# Tuning a minibinder against ribosomal protein uS10

The starting design is a helical, 90-residue minibinder that lies mainly across strands of its target, small ribosomal subunit protein uS10 from Halobacteriaceae. All structures and effects of swaps described here are computed, not measured.

Target: MTTVLHLTLKSGDRETLDSVVETIKRTVRRKGTELKGPHSDAPTEYRVPLYKQLDGDSTARYDDWQYTVYQRRFELRGREEVGRQVLEWDYPESVRVEATVDRT

Starting design: SEAEAARRKNKYAFMFQNVLQDVAEEQGVSGIPRPSPALKERLRQLWRKLKSAEGRNVFLVLLRSLIAQVEDPEERAILEELLAEFEAEQ

The two are predicted to dock like this:
């Protein structure tokens, strides 16, 4: 029976994201857990409509605002305790952590 | 530099989006959460954590965009009250 934790980290702040990624890599490897990654996915571009005024002219749109979100993925294989500990860390507010668990 | 400014903008914008995603998940919806007292409080908490004029300006831009996308007048009013609160602080 093998547990695989799929960990996805996202942030608009590439530097903070990469710092968190390095911390995960170093800590998980020190604990002896099999780690795949980090995998760097292509950045995602988001577009947000902008409006000049809100006081009765919602059609006064003048621009789209774009921002970029970077993504890194890990796979941690085996030791569920290490995976659970990683998920419970206090991550920077600029970093979103998402996880799925597969058991085989 | 322009690269550094773009990086900070990306950071602040995603922090706002994270609040929306968290509240949407709590409501069991995908996409934009419905305006609610909970969303208002979560956005207020983020506002308090933003220490720079740049971060607060990004926040206000995104809040105005969100308000413009809300069709229901009662739901829009929840967010407009919040916007007025923050604009009074500037």
């Amino acid at each position: 029976m093998t547990t695989v934790l799929h960990l996805t980290l996202k942030s608009g702040d590439r530097e903070t994201l990469d710092s968190v990624v390095e911390t995960i890599k170093r800590t998980v490897r020190r604990k002896g857990t099999e780690l795949k990654g980090p995998h760097s996915d292509a950045p995602t571009e988001y577009r947000v409509p902008l409006y000049k005024q809100l006081d009765g002219d919602s059609t006064a749109r003048y621009d789209d605002w774009q921002y970029t979100v970077y993504q890194r993925r890990f796979e941690l294989r085996g030791r569920e305790e290490v995976g659970r500990q990683v998920l419970e860390w206090d991550y920077p507010e600029s970093v979103r952590v998402e996880a799925t668990v597969d058991r085989t | 530099s322009e690269a550094e400014a773009a990086r900070r903008k990306n950071k602040y914008a995603f922090m706002f989006q994270n609040v929306l995603q968290d509240v949407a998940e709590e409501q069991g919806v995908s996409g934009i959460p419905r305006p609610s007292p909970a969303l208002k409080e979560r956005l207020r908490q983020l506002w308090r954590k933003l220490k720079s004029a740049e971060g607060r300006n990004v926040f206000l831009v995104l809040l105005r965009s969100l308000i413009a996308q809300v069709e229901d007048p009662e739901e829009r009013a929840i967010l407009e009250e919040l916007l007025a609160e923050f604009e009074a602080e500037q």

Binder helix 1 runs past target W65 to V69, the loops carrying target D13 and S94, and target R96. Helix 2 offers K49 for a salt bridge to target E93, while helix 3 covers target V48, P49, Y51 and W65.

Each variant is made from, and compared with, the best design so far, called the incumbent. Residues belong to the binder unless marked as the target's.

## The edges of the interface

Binder D22 forms a salt bridge with target R96. What does D22T do?

Prediction: The variant is favored by the calculation and becomes the incumbent. T22 hydrogen-bonds to target R96, as N18 now does too, while R64 leaves target L54. Neutral hydrogen-bond partners may suit an arginine that already has binder E25 as a countercharge.

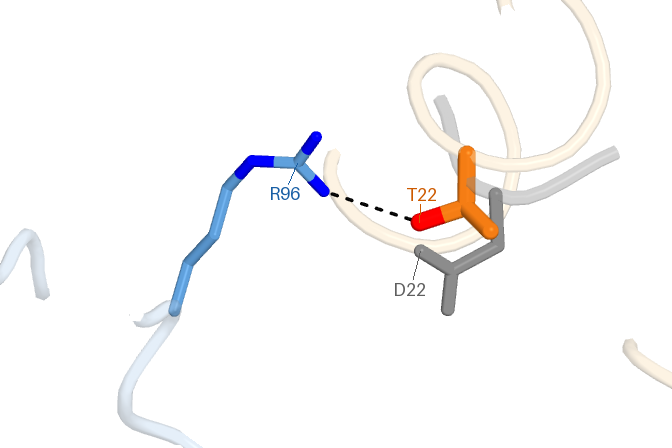
D22T beside target R96, with the old side chain gray, the new one orange and target residues blue. These views use one predicted model apiece and draw its polar contacts as dashes; the text goes by what most predictions agree on, which may be fewer bonds.

K11 rests against target D13 and S94. How does K11M fare?

Prediction: It is expected to be a weaker binder, so K11 stays. Methionine keeps both neighbors, and R7 gains salt bridges to target D13 and E15. These contacts do not explain the decline.

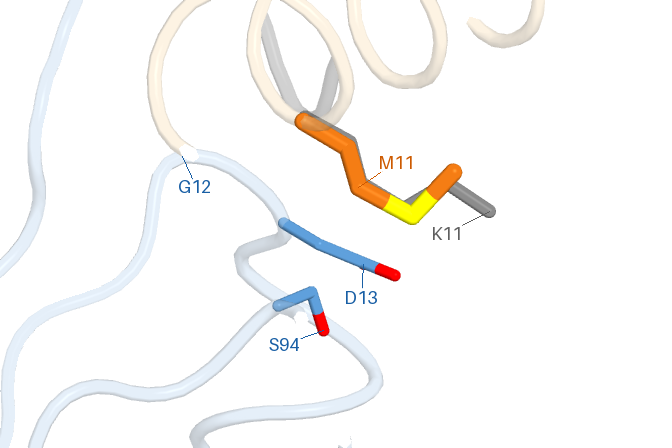
K11M with target G12, D13 and S94.

Q69, in helix 3, touches target P49 and Y51. What follows from Q69P?

Prediction: The variant ranks lower and is dropped. Proline makes no lasting target contact, and F14 loses target Y67, although R64, I67 and R76 reach target L54. Proline lacks the backbone NH that helices use for hydrogen bonding, so it may shift helix 3.

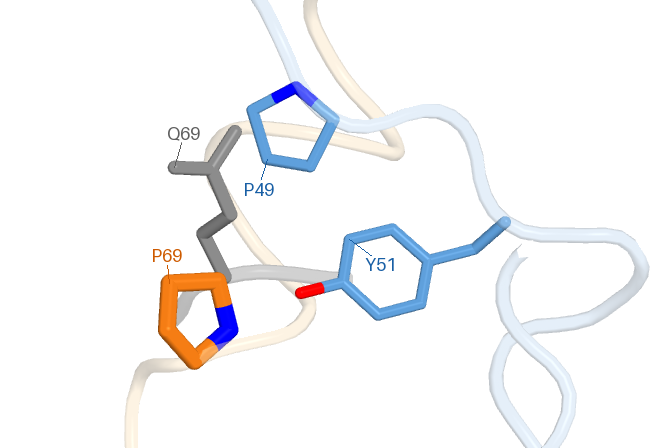
Q69P with target P49 and Y51.

## Around target V48, Y67 and G12

Q17 lies against target Y67. What happens with Q17M?

Prediction: The variant is predicted to bind more tightly and is carried forward. M17 keeps target Y67 and adds target V48, suggesting that a flexible, nonpolar chain suits this hydrophobic patch. Elsewhere, F14 gains target S94 and K9 loses target W65.

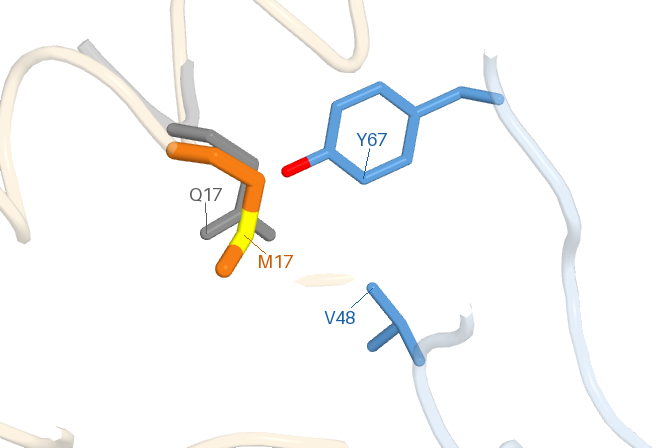
Q17M with target V48 and Y67.

N10 hydrogen-bonds to the backbone of target G12 and T68 and sits against target Y67. What is the effect of N10D?

Prediction: It is strongly disfavored by the calculation, and N10 stays. The binder can no longer be placed reliably on the target. Aspartate has nearly the shape of asparagine, but its side chain cannot donate hydrogen bonds, and its charge is probably costly to bury against backbone.

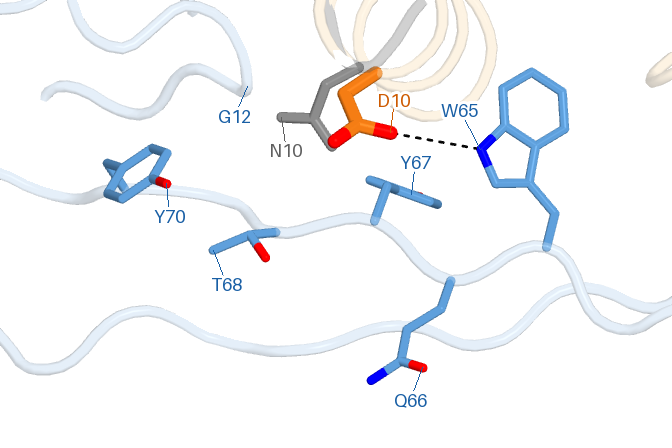
N10D with target G12, Y67, T68 and nearby residues.

L62 contacts target V48 from helix 3. How does L62M compare?

Prediction: It ranks far lower, so leucine remains. M62 still meets target V48, but M17 loses that contact and Q69 loses target Y51. The longer chain may disturb the fit between the helices, though the size of the drop is hard to explain from contacts alone.

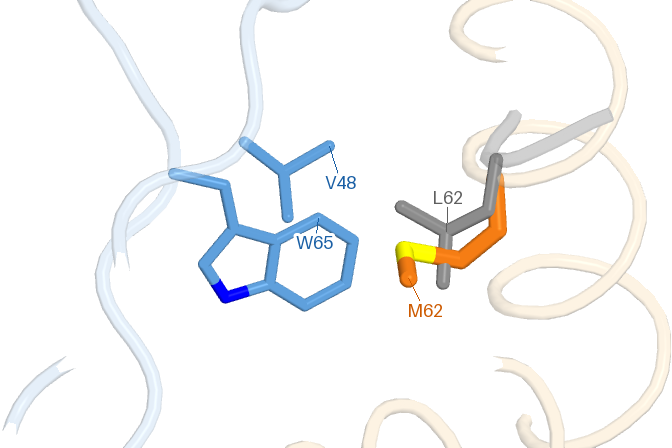
L62M with target V48 and W65.

In the incumbent, R7 only grazes target G12. What does R7T bring?

Prediction: The variant is predicted to bind much more weakly and is set aside. T7 brushes target G12 and D13, and small gains and losses elsewhere offer no clear cause. One possibility is that arginine's charge complements acidic target D13 and E15 even without a persistent salt bridge.

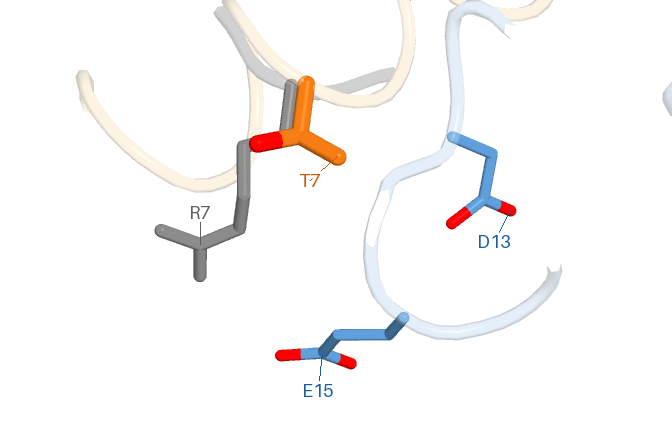
R7T with target D13 and E15.

## The middle of helix 3

V61 leans on target W65. Where does V61T rank?

Prediction: It ranks higher and becomes the incumbent. T61 keeps the tryptophan contact, and L62 now joins it. Threonine has valine's branched shape with a hydroxyl replacing a methyl, which may let the helix settle differently against the ring.

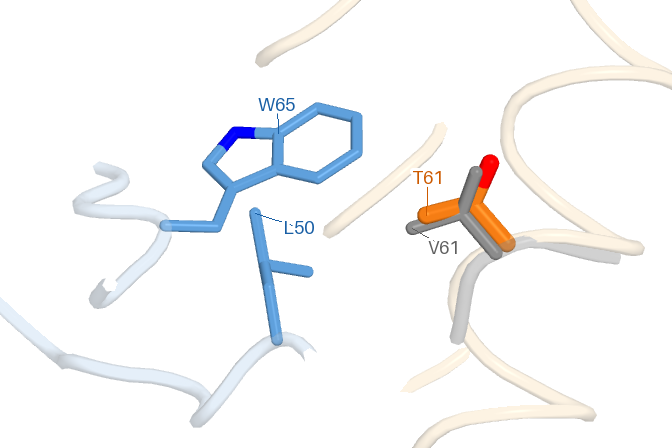
V61T with target L50 and W65.

S65 hydrogen-bonds to the backbone of target P49. What comes of S65G?

Prediction: A weaker binder is expected, and serine is retained. Glycine only skims target L50, the hydrogen bond disappears, and Q69 loses target Y51. Both the missing hydroxyl and glycine's low helix propensity could contribute.

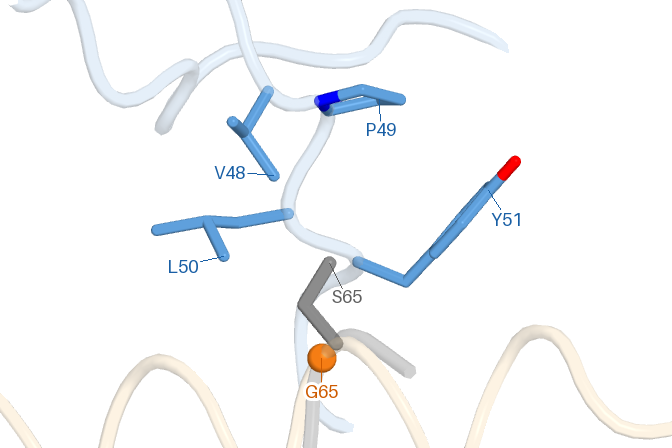
S65G with target V48, P49, L50 and Y51.

## Around target W65 and the D13 loop

K11 touches target D13 and S94, A13 touches target W65 and Y67, and E54 has no consistent target partner. What do K11M, A13I and E54D do together?

Prediction: The combination is favored by the calculation, and all three swaps enter the incumbent. M11 and I13 keep their predecessors' partners, while D54 stays off the interface. K9 gains target W65, F14 trades target R96 for Y67, and S65 gains target L50, but M17 and L62 lose target V48. Isoleucine may cover the aromatic rings better than alanine, yet this variant cannot assign credit to any one swap.

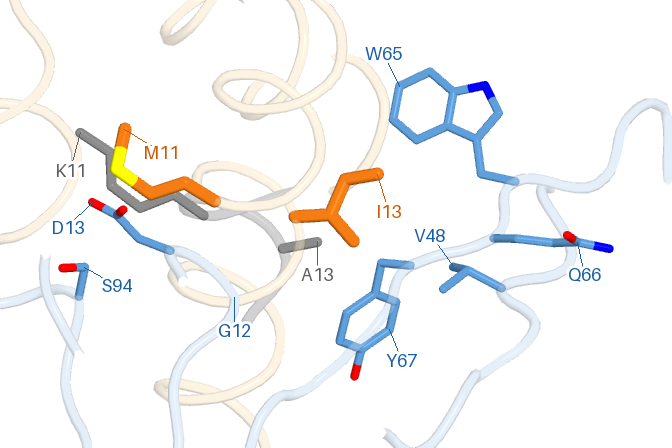
K11M and A13I with target D13, W65, Y67, S94 and nearby residues.

T61 sits against target W65. What changes with T61I?

Prediction: The ranking is about level, so T61 stays. Isoleucine reaches target L50 as well as W65, but the extra nonpolar contact brings no evident benefit. Both of these branched side chains seem to fit.

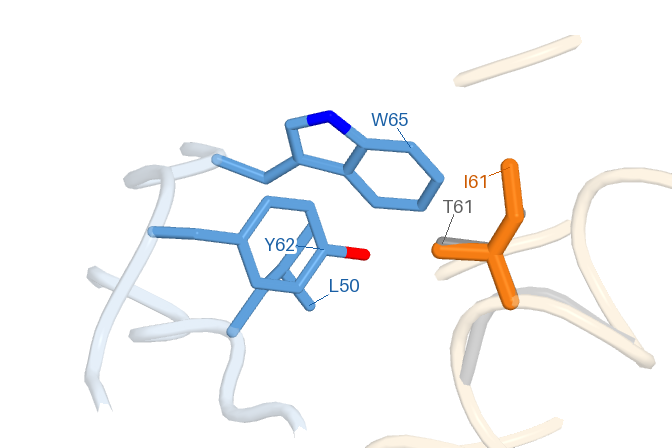
T61I with target L50, Y62 and W65.

What about T61Y, at the same contact with target W65?

Prediction: This variant is predicted to bind more weakly and is not kept. Y61 touches target K52 and W65, and new contacts form with target P49 and L50. However, A68 loses target Y51 and K52, along with its backbone hydrogen bond to target T59. The bulky ring probably displaces that part of helix 3.

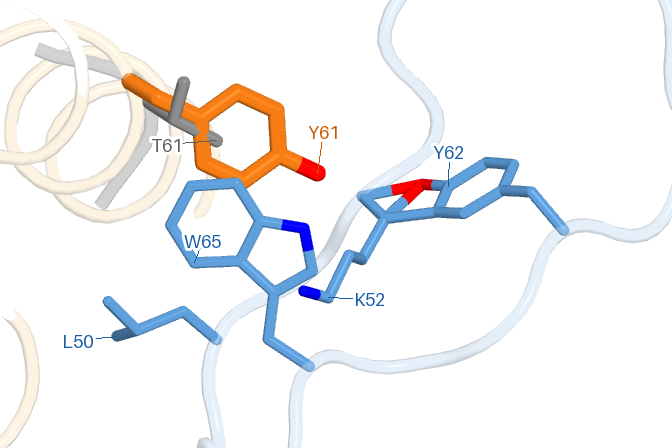
T61Y with target L50, K52, Y62 and W65.

## The contact face of helix 1

I13 lies across target W65 and Y67. How does I13P fare?

Prediction: It is expected to be a much weaker binder, and I13 remains. Proline still meets both rings, but N10 loses its hydrogen bond to the backbone of target G12, and F14 loses contact with that glycine. Proline likely distorts the helix that positions these neighbors.

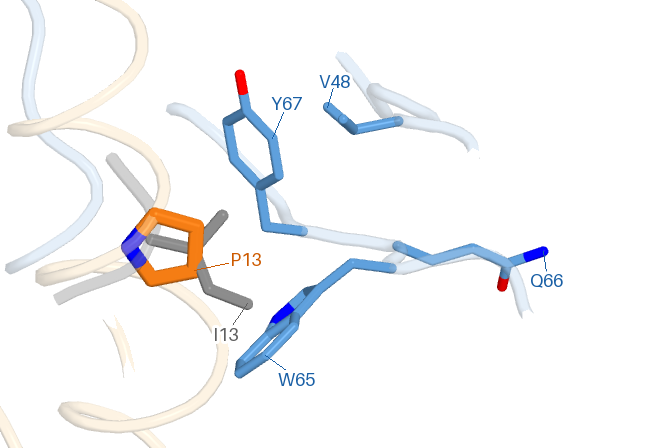
I13P with target V48, W65, Q66 and Y67.

M11 contacts target D13 and S94. What does M11R do?

Prediction: Computed binding is essentially unchanged, and M11 stays. Arginine keeps both contacts and adds a salt bridge to target D13. The attraction may be offset by the cost of stripping water from the charges.

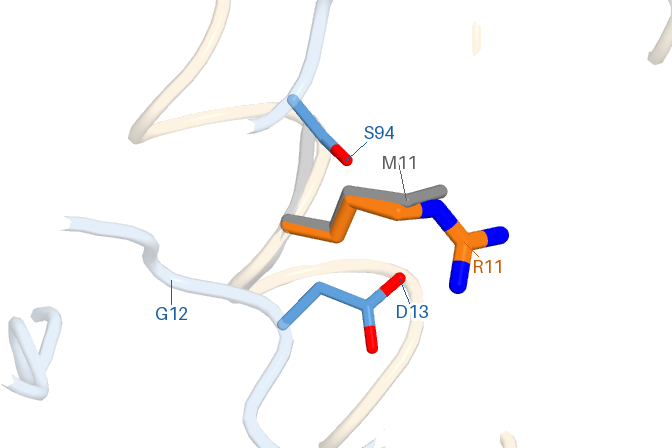
M11R with target G12, D13 and S94.

F14 nestles among target K10, S11, G12, Y67, V69 and S94. What follows from F14Y?

Prediction: The swap is disfavored by the calculation and left behind. Y14 loses target K10 and S94, and Q21 loses target R96. The pocket seems to accommodate the added hydroxyl poorly, perhaps forcing the ring to shift.

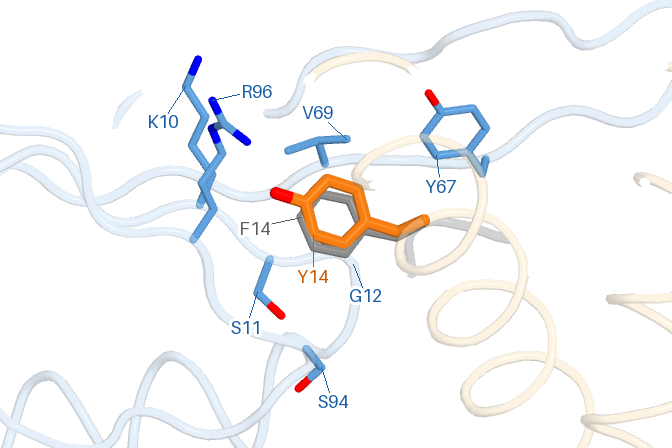
F14Y with target K10, S11, G12, Y67, V69, S94 and R96.

M11 still rests on target D13 and S94. How does M11K, which restores the starting residue, compare?

Prediction: It ranks about the same, leaving the incumbent in place. Lysine touches the same residues. Methionine was disfavored earlier and is neutral here, so its effect appears to depend on the surrounding sequence. The combined variant's gain therefore probably came from A13I, E54D or both.

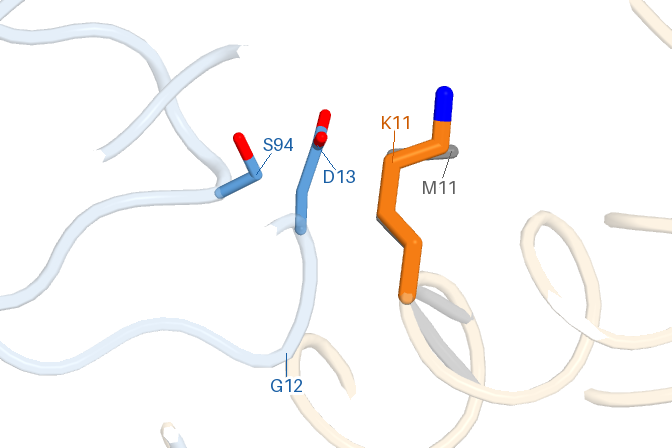
M11K with target G12, D13 and S94.

I13 meets the rings of target W65 and Y67. What happens with I13M?

Prediction: Similar binding is expected, and isoleucine is kept. M13 holds both rings and extends to target V48 and Q66, while V58 loses target W65. Either sizable nonpolar side chain apparently serves here.

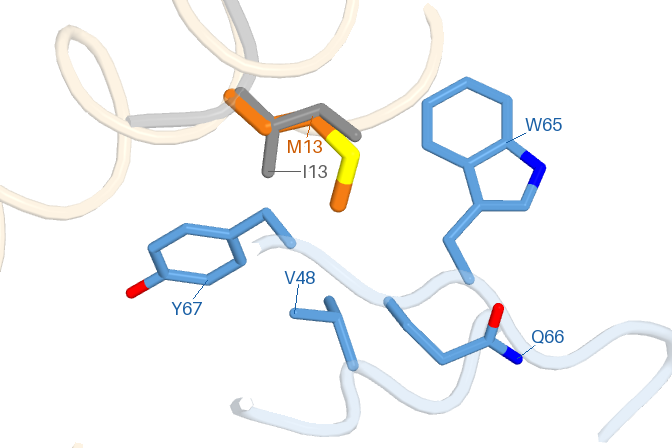
I13M with target V48, W65, Q66 and Y67.

## The whole interface

The best design carries K11M, A13I, Q17M, D22T, E54D and V61T. It ranks far higher than the starting design, and its interface is predicted with confidence.

Final design: SEAEAARRKNMYIFMFMNVLQTVAEEQGVSGIPRPSPALKERLRQLWRKLKSADGRNVFLTLLRSLIAQVEDPEERAILEELLAEFEAEQ

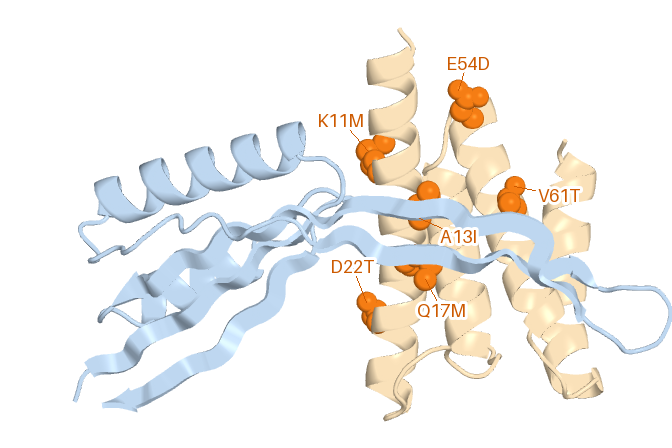
The final complex, with the target pale blue, the binder pale orange and side chains that differ from the start as orange spheres.

The predictions favor an intact helix 1 with asparagine at position 10, bonded to the backbone of target G12 and T68, and phenylalanine at 14, in the pocket beside target V69. Nonpolar side chains suit the patch around target Y67: isoleucine or methionine at 13, and methionine at 17. Around target R96, the favored arrangement pairs hydrogen bonds from N18 and T22 with a salt bridge from E25. Arginine is preferred to threonine at 7 despite its sparse contacts, whereas position 11 accepts methionine, lysine or arginine in the final setting.

On helix 3, the calculation favors threonine or isoleucine at 61 and leucine at 62 against target W65, with serine at 65 bonding to target backbone, at Y51 in the final model. It disfavors proline at 13 or 69, glycine at 65, aspartate at 10, methionine at 62 and tyrosine at 14 or 61. An added contact need not improve predicted binding, so judge each swap also by what its neighbors keep or lose.